The target is a bacterial aspartyl-tRNA amidotransferase.

Target sequence: MDTKTQLNNAMKDALRAKDKVAKRTLMMVRSAIQQAEKDRREELDETAVLAILQKEVKSRKETIAEAKKAGRDDLIADTEAEIAVLKSYLPEAMSAEDLRALAEEVIAEMGANSLADMGKVMKALIPRVAGGAPGGEISKVVRELLQS

Starting nanobody sequence: EVQLVESGGGVVQPGGSLRLSCAASGFTFSSYDMYWYRQAAGIERELIASINSDGITSYVDSVKGRFTISRDNSENTMYLQMNSLRAEDTGLYYCAKGNFDLPLNSNIPIEDFFVWGQGTLVTVSS

Here is the predicted structure of the unmutated complex.
């Protein structure tokens, strides 16, 4: 069962449950998916849905960093609960070592040897990362490997 | 919404210099990696230089030592200083912003991983 279907089912369940954090979090994810589908005029595949989940986690990690500076313990706790919901639909995060190793493997498979190859490496690598890292982290690793 | 506008192209003799500019709007310029591509007639666009948000630069071998990419985050502008120009540098030069964080489907064209400007033409003729 793909992640978009899991999220839709979880949204129906959250409406029946009185879990305010799950309901709000899933409504925001659903809204983000719907907006992206409108913008592209196309249904999102698994890779794109996982990218949305990673983006929503990153945004909330930034919120926590700001809340810590302001001493907002209530905001930290609420935001951590939202992250927990999002992460339940993501695979376990790849270590920096595993991400680098996978990027090296894809670069070798494609015979990539320069920055000019970055786009094709990213296109091949992102689905294989399968939601284990945010796109910005993936692109940073690829660019570093193609520079050396 | 996101707009990239290149300028500074023109006709120059071999050995000459040009400075290209890319004016950016519609996003937080300082937070994004930026790229220069070029496209010779009948060939796909090729990445030639990049500059990350921290100012670290990278170049393909064919332009190393001749081209310098830079950015001015206070003016939301990226530059490409091109020295020692050669006939093979002739082409349409694009600035680009990476979209690797966007929720893109896995089967999209590589070009959709970037937002592109309209391009500025550089002609190196003897």
């Amino acid at each position: 069962m793909d992640t978009k279907t899991q999220l839709n089912n979880a949204m129906k369940d959250a409406l029946r449950a009185k879990d305010k954090v799950a309901k709000r979090t899933l409504m925001m994810v659903r809204s983000a998916i719907q907006q992206a589908e409108k913008d592209r005029r196309e249904e999102l595949d698994e890779t794109a849905v996982l990218a949305i989940l990673q983006k929503e986690v990153k945004s909330r990690k930034e919120t926590i960093a700001e809340a810590k500076k302001a001493g907002r313990d209530d905001l930290i706790a609420d935001t951590e609960a939202e992250i927990a919901v999002l992460k339940s639909y993501l695979p376990e995060a790849m270590s920096a070592e595993d991400l680098r190793a996978l990027a090296e493997e894809v670069i070798a498979e494609m015979g990539a040897n320069s920055l000019a190859d970055m786009g094709k490496v990213m296109k091949a690598l992102i689905p294989r990362v399968a939601g284990g890292a945010p796109g910005g982290e993936i692109s940073k690793v690829v660019r570093e490997l193609l520079q050396s | 919404e996101v707009q990239l506008v290149e300028s500074g192209g023109g006709v120059v003799q071999p050995g000459g210099s040009l400075r290209l500019s890319c004016a950016a709007s519609g996003f937080t310029f300082s937070s994004y990696d930026m790229y220069w591509y070029r496209q010779a007639a009948g060939i796909e666009r090729e990445l030639i230089a990049s500059i990350n948000s921290d100012g670290i630069t990278s170049y393909v071998d064919s332009v190393k030592g001749r081209f310098t990419i830079s950015r001015d985050n206070s003016e939301n502008t990226m530059y490409l200083q091109m020295n020692s120009l050669r006939a093979e540098d002739t082409g349409l030069y694009y600035c680009a912003k990476g979209n690797f964080d966007l929720p893109l489907n896995s089967n999209i064209p590589i070009e959709d991983f970037f937002v592109w400007g309209q391009g500025t033409l550089v002609t190196v003729s003897s």

Every structure and every effect on binding described here comes from computation, not from experiment.

The first trial makes the substitution F113E in the binder's CDR3 loop (residues are numbered sequentially along each chain). Phe113 rests against the target's Lys123. We'd expect this variant to bind more weakly than the starting design, which remains the running best. It cannot be placed on the target with confidence. Glutamate could in principle pair with lysine, but a ring lying along the lysine's hydrocarbon stem seems to be worth more.

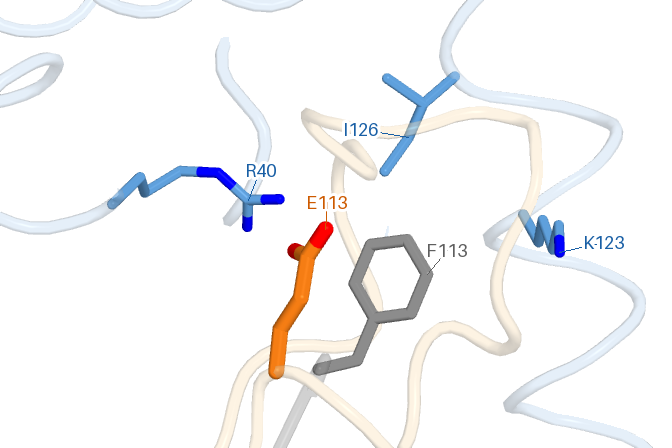
F113E overlaid on the earlier pose, with the old side chain gray, the new one orange, and target residues Arg40, Lys123 and Ile126 blue. Each close-up shows one of several predicted models, with close polar atoms joined by dashes; the discussion ignores those that don't recur across predictions.

F113D replaces the same ring on Lys123 with a shorter acid. The predicted change in binding is a decrease. Again no reliable pose emerges, suggesting that a negative charge cannot make up for the lost packing.

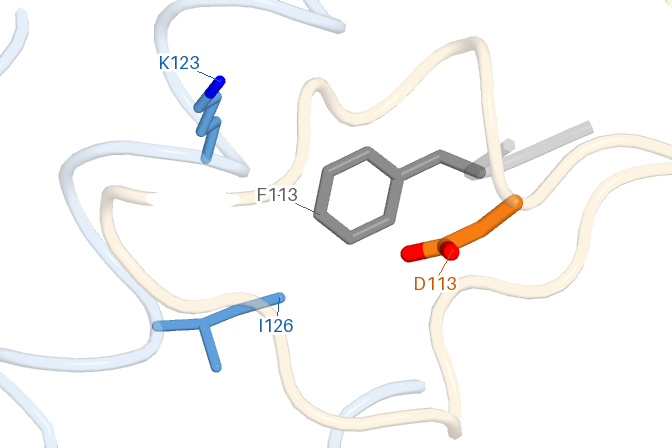
F113D overlaid on the earlier pose, beside target Lys123 and Ile126.

Next comes N105K, also in CDR3. Asn105 hydrogen-bonds to the target's Glu42 and to the backbone of Glu43 and Asp45, while nestling against Leu44 and Asp45. Relative to the running best, the variant reduces predicted binding. Its placement is uncertain. Although lysine complements this acidic loop in charge, it probably cannot reproduce the hydrogen bonds of a short amide.

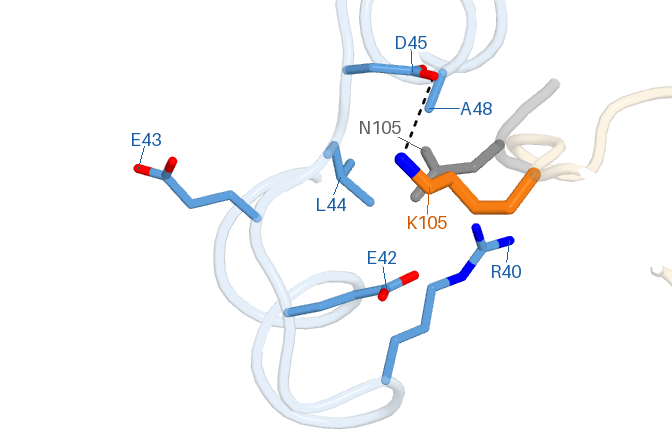
N105K beside the target loop from Glu42 to Asp45.

P103S/N107Y changes two CDR3 residues. Pro103 sits against the target's Ala48 and Ile52, while Asn107 only grazes Lys123. Here the pair lowers computed binding. There is no dependable pose, and neither substitution can be blamed alone, though losing proline's rigidity and nonpolar contact is a plausible cost.

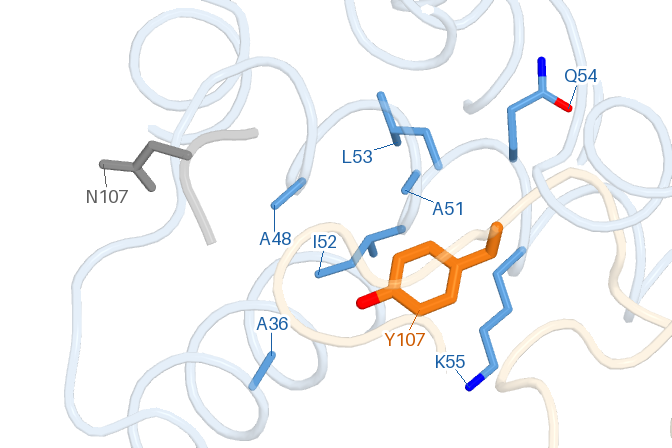
N107Y, from P103S/N107Y overlaid on the earlier pose, with target residues including Ala48, Ile52 and Lys55.

P103Y exchanges only the proline, putting an aromatic side chain where it meets Ala48 and Ile52. The modelled effect on binding is negative. The new contacts cannot be assigned, but this patch of target helix may prefer a compact ring that also restrains the binder's loop, which neither tyrosine nor serine supplies.

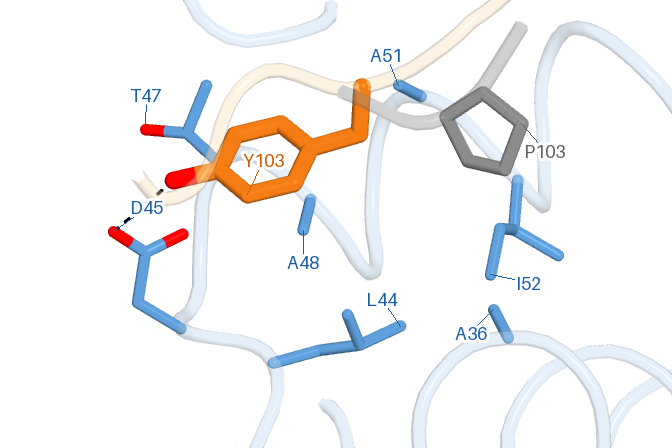
P103Y with target residues including Leu44, Ala48 and Ile52.

N105H returns to the asparagine bonded to the target's Glu42 to Asp45 loop. For this variant, we'd expect weaker binding than the running best's. No trustworthy arrangement is found. Histidine can donate and accept hydrogen bonds, but its ring likely presents those groups in different places.

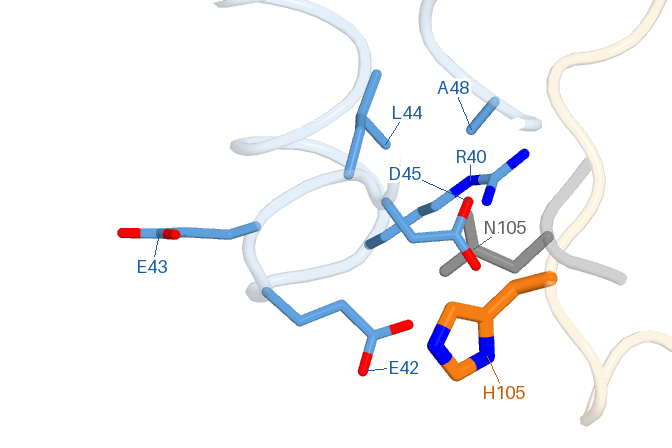
N105H beside target Glu42, Glu43, Leu44 and Asp45.

N105Y swaps that same hydrogen-bonding amide for a larger ring tipped with a hydroxyl. The computed result is a decrease in binding. This complex is also unresolved. With lysine, histidine and tyrosine all falling short, the site appears to depend on asparagine's size and geometry.

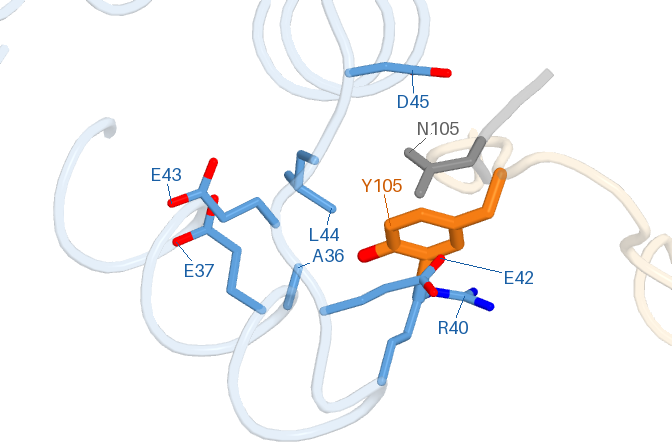
N105Y near target Arg40 and the loop from Glu42 to Asp45.

I108Y/F113K alters two CDR3 residues that meet the target's Lys123, Ile108 through a backbone hydrogen bond and Phe113 through packing. Together they are predicted to reduce binding. The variant has no clear pose. Losing Phe113 would fit the earlier results, and a lysine there may repel Lys123, but the tyrosine's contribution cannot be separated out.

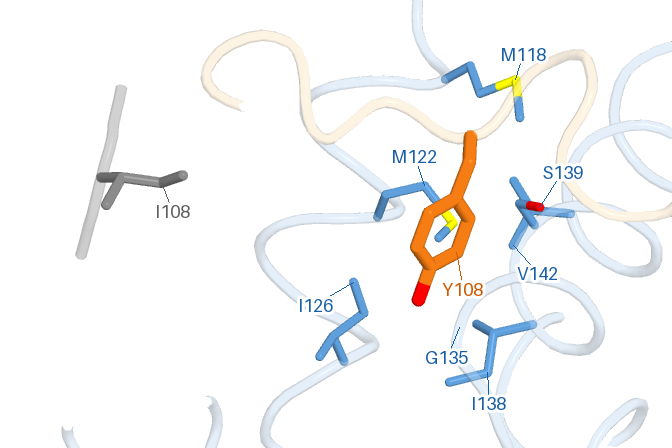
I108Y, from I108Y/F113K overlaid on the earlier pose, with target residues including Met118, Met122 and Ile126.

I108W changes only Ile108, whose contact is that backbone hydrogen bond to Lys123. Here the substitution raises predicted binding, and the variant becomes the running best. Trp108 keeps the backbone bond, lies against the target's Arg40 and Glu42, and hydrogen-bonds to Glu42. The gain probably comes from the indole, whose broad face and NH group can engage surface that isoleucine leaves unused.

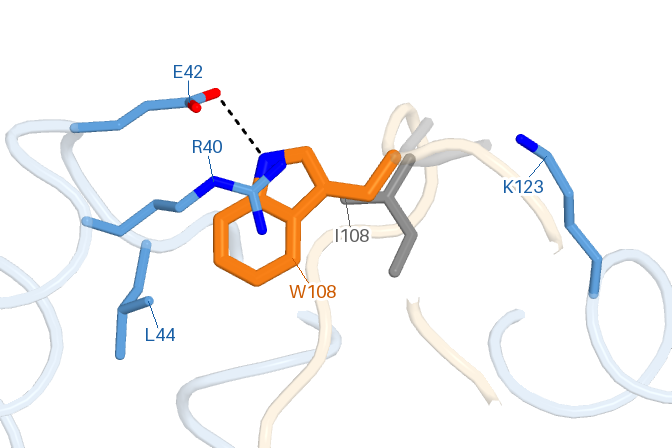
I108W with target Arg40, Glu42, Leu44 and Lys123.

With Trp108 carried forward, F100R replaces a CDR3 phenylalanine that presses on the target's Met122 and Ser139. The predicted effect on binding is strongly negative. The variant cannot be positioned reliably. Methionine is a good partner for an aromatic ring, and burying a charge beside it is likely costly.

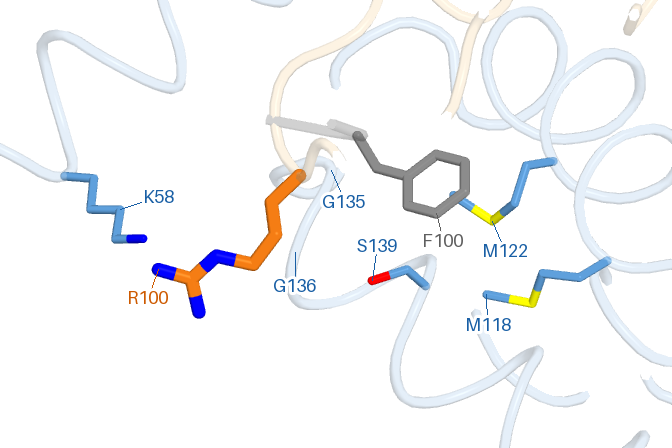
F100R overlaid on the earlier pose, with target residues including Met118, Met122 and Ser139.

S58L/I110V combines substitutions in CDR2 and CDR3. Ser58 touches the target's Leu115, and Ile110 lies across Gly119, Lys120 and Lys123. We'd expect this variant to bind more strongly than the running best, so both substitutions are kept. Leu58 contacts Gln147 as well as Leu115, and Val110 retains isoleucine's partners, although the binder's Asp33 loses its salt bridge to the target's Arg143. Added nonpolar packing by leucine may explain the gain, but neither substitution is tested alone.

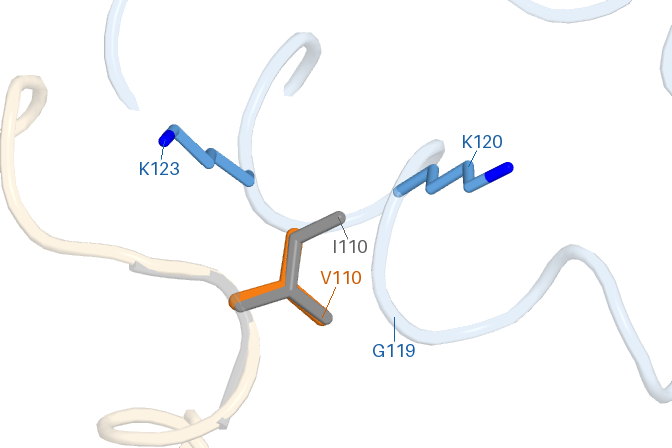
I110V, from S58L/I110V, against target Gly119, Lys120 and Lys123.

L102E puts an acid in place of a CDR3 leucine that only brushes the target's Ala51 and Lys55. The predicted change in binding is a large increase, making this the running best. Glu102 forms a salt bridge with Lys55, and the binder's Phe100 gains contact with the target's Ile126. A little-used nonpolar side chain has become a charge partner, which may also help seat the loop.

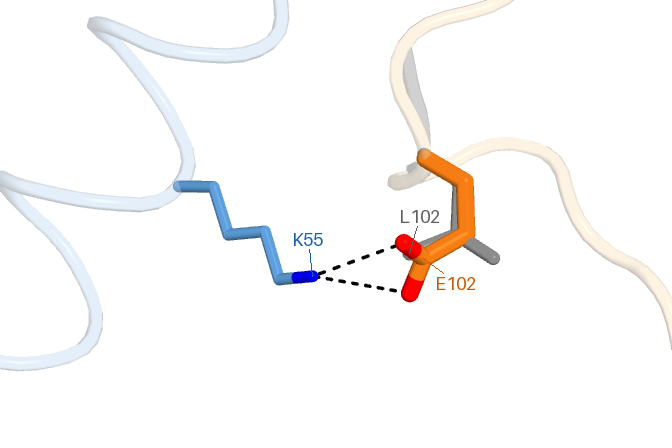
L102E beside target Lys55.

N105Y is now tried on this updated design, where Asn105 still bonds to the target's Glu42 and the backbone of Glu43 and Asp45. Relative to the running best, it sharply reduces modelled binding. Once more the pose is uncertain, and the gains elsewhere apparently cannot replace the asparagine's hydrogen bonds.

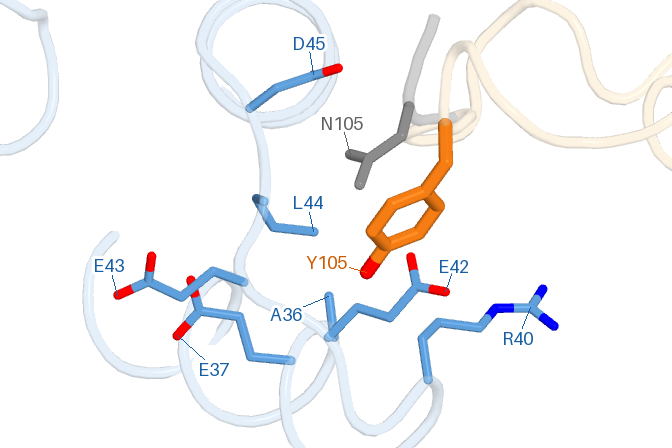
N105Y in the updated design, near target Arg40 and Glu42 to Asp45.

D33I moves to CDR1, where Asp33 now makes only glancing contact with the target's Ser139 and Arg143. Here the substitution greatly lowers predicted binding. No convincing pose results, and such light contacts do not explain so large a loss.

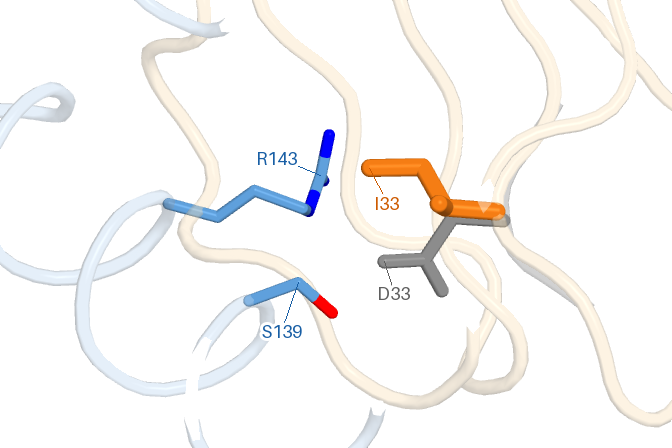
D33I overlaid on the earlier pose, near target Ser139 and Arg143.

F114T puts a small polar residue in place of the CDR3 ring that covers the target's Gly119. The computed effect on binding is strongly negative. Thr114 makes no lasting contact with the target, and the binder's Phe100 and Val110 lose touch with Ile126 and Lys120, respectively. A large ring may be needed both to reach a glycine, which has no side chain, and to brace the rest of the loop.

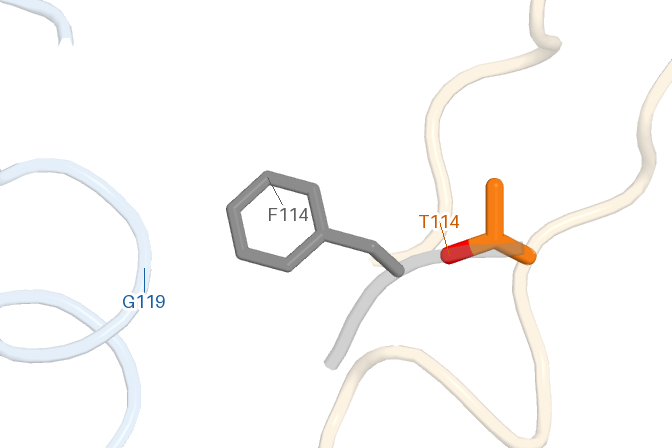
F114T beside target Gly119.

P109W replaces a CDR3 proline that scarcely meets the target's Lys123. For this variant, we'd expect binding to be far weaker than the running best's. Trp109 finds no steady partner, and contacts disappear elsewhere: the binder's Asn52, Val60 and Phe100 part from the target's Arg143, Ala116 and Ile126, respectively. Such scattered losses suggest that proline holds a loop shape on which the wider interface depends.

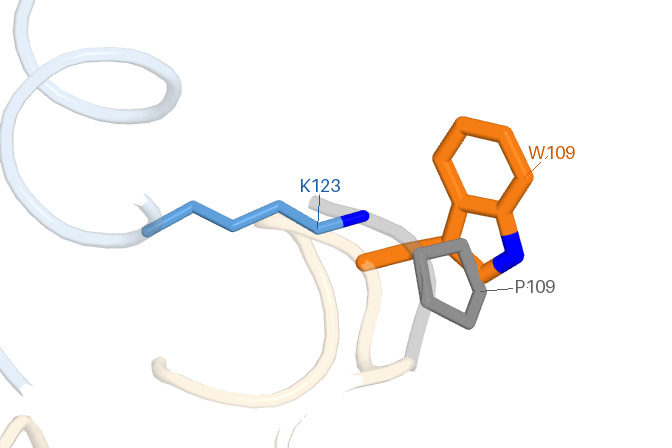
P109W beside target Lys123.

The best design overall carries S58L/L102E/I108W/I110V. It is predicted to bind far better than the starting design, and its interface is modelled with confidence.

Final sequence: EVQLVESGGGVVQPGGSLRLSCAASGFTFSSYDMYWYRQAAGIERELIASINSDGITLYVDSVKGRFTISRDNSENTMYLQMNSLRAEDTGLYYCAKGNFDEPLNSNWPVEDFFVWGQGTLVTVSS

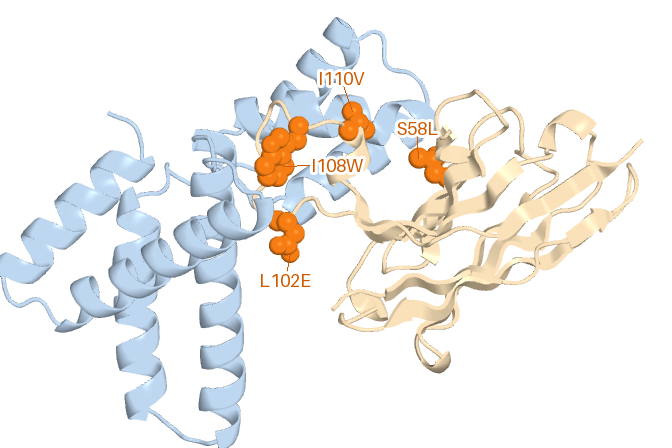
The whole final complex, with the target pale blue, the binder pale orange, and the side chains that differ from the start as orange spheres.

Against this target, the predictions favor an interface carried mainly by CDR3, with rings on the helical surfaces. The binder's Phe100 meets Met118, Met122 and Ile126, its Phe113 meets Lys123 and Ile126, its Phe114 covers Gly119, and its compact Pro103 fits against Ala48 and Ile52. At the target's acidic loop, they favor the short amide of Asn105, supported by hydrogen bonds from Ser106 to Asp45, with Trp108 reaching Arg40 and Glu42.

They also favor acids facing the target's basic residues: Glu102 with Lys55 and, though untested by substitution, Asp101 with Lys58 and Asp112 with Arg40. Leu58 against the target's Leu115 and Val110 against Gly119, Lys120 and Lys123 are favored as a pair.

The predictions argue against charged replacements for Phe100 or Phe113, bulkier residues at Pro103 or Asn105, and a small polar residue at 114. Lightly engaged binder positions call for care. Positions 102 and 108 reward a side chain that finds a matching partner, whereas Asp33 and Pro109 are best kept despite how little of the target they touch.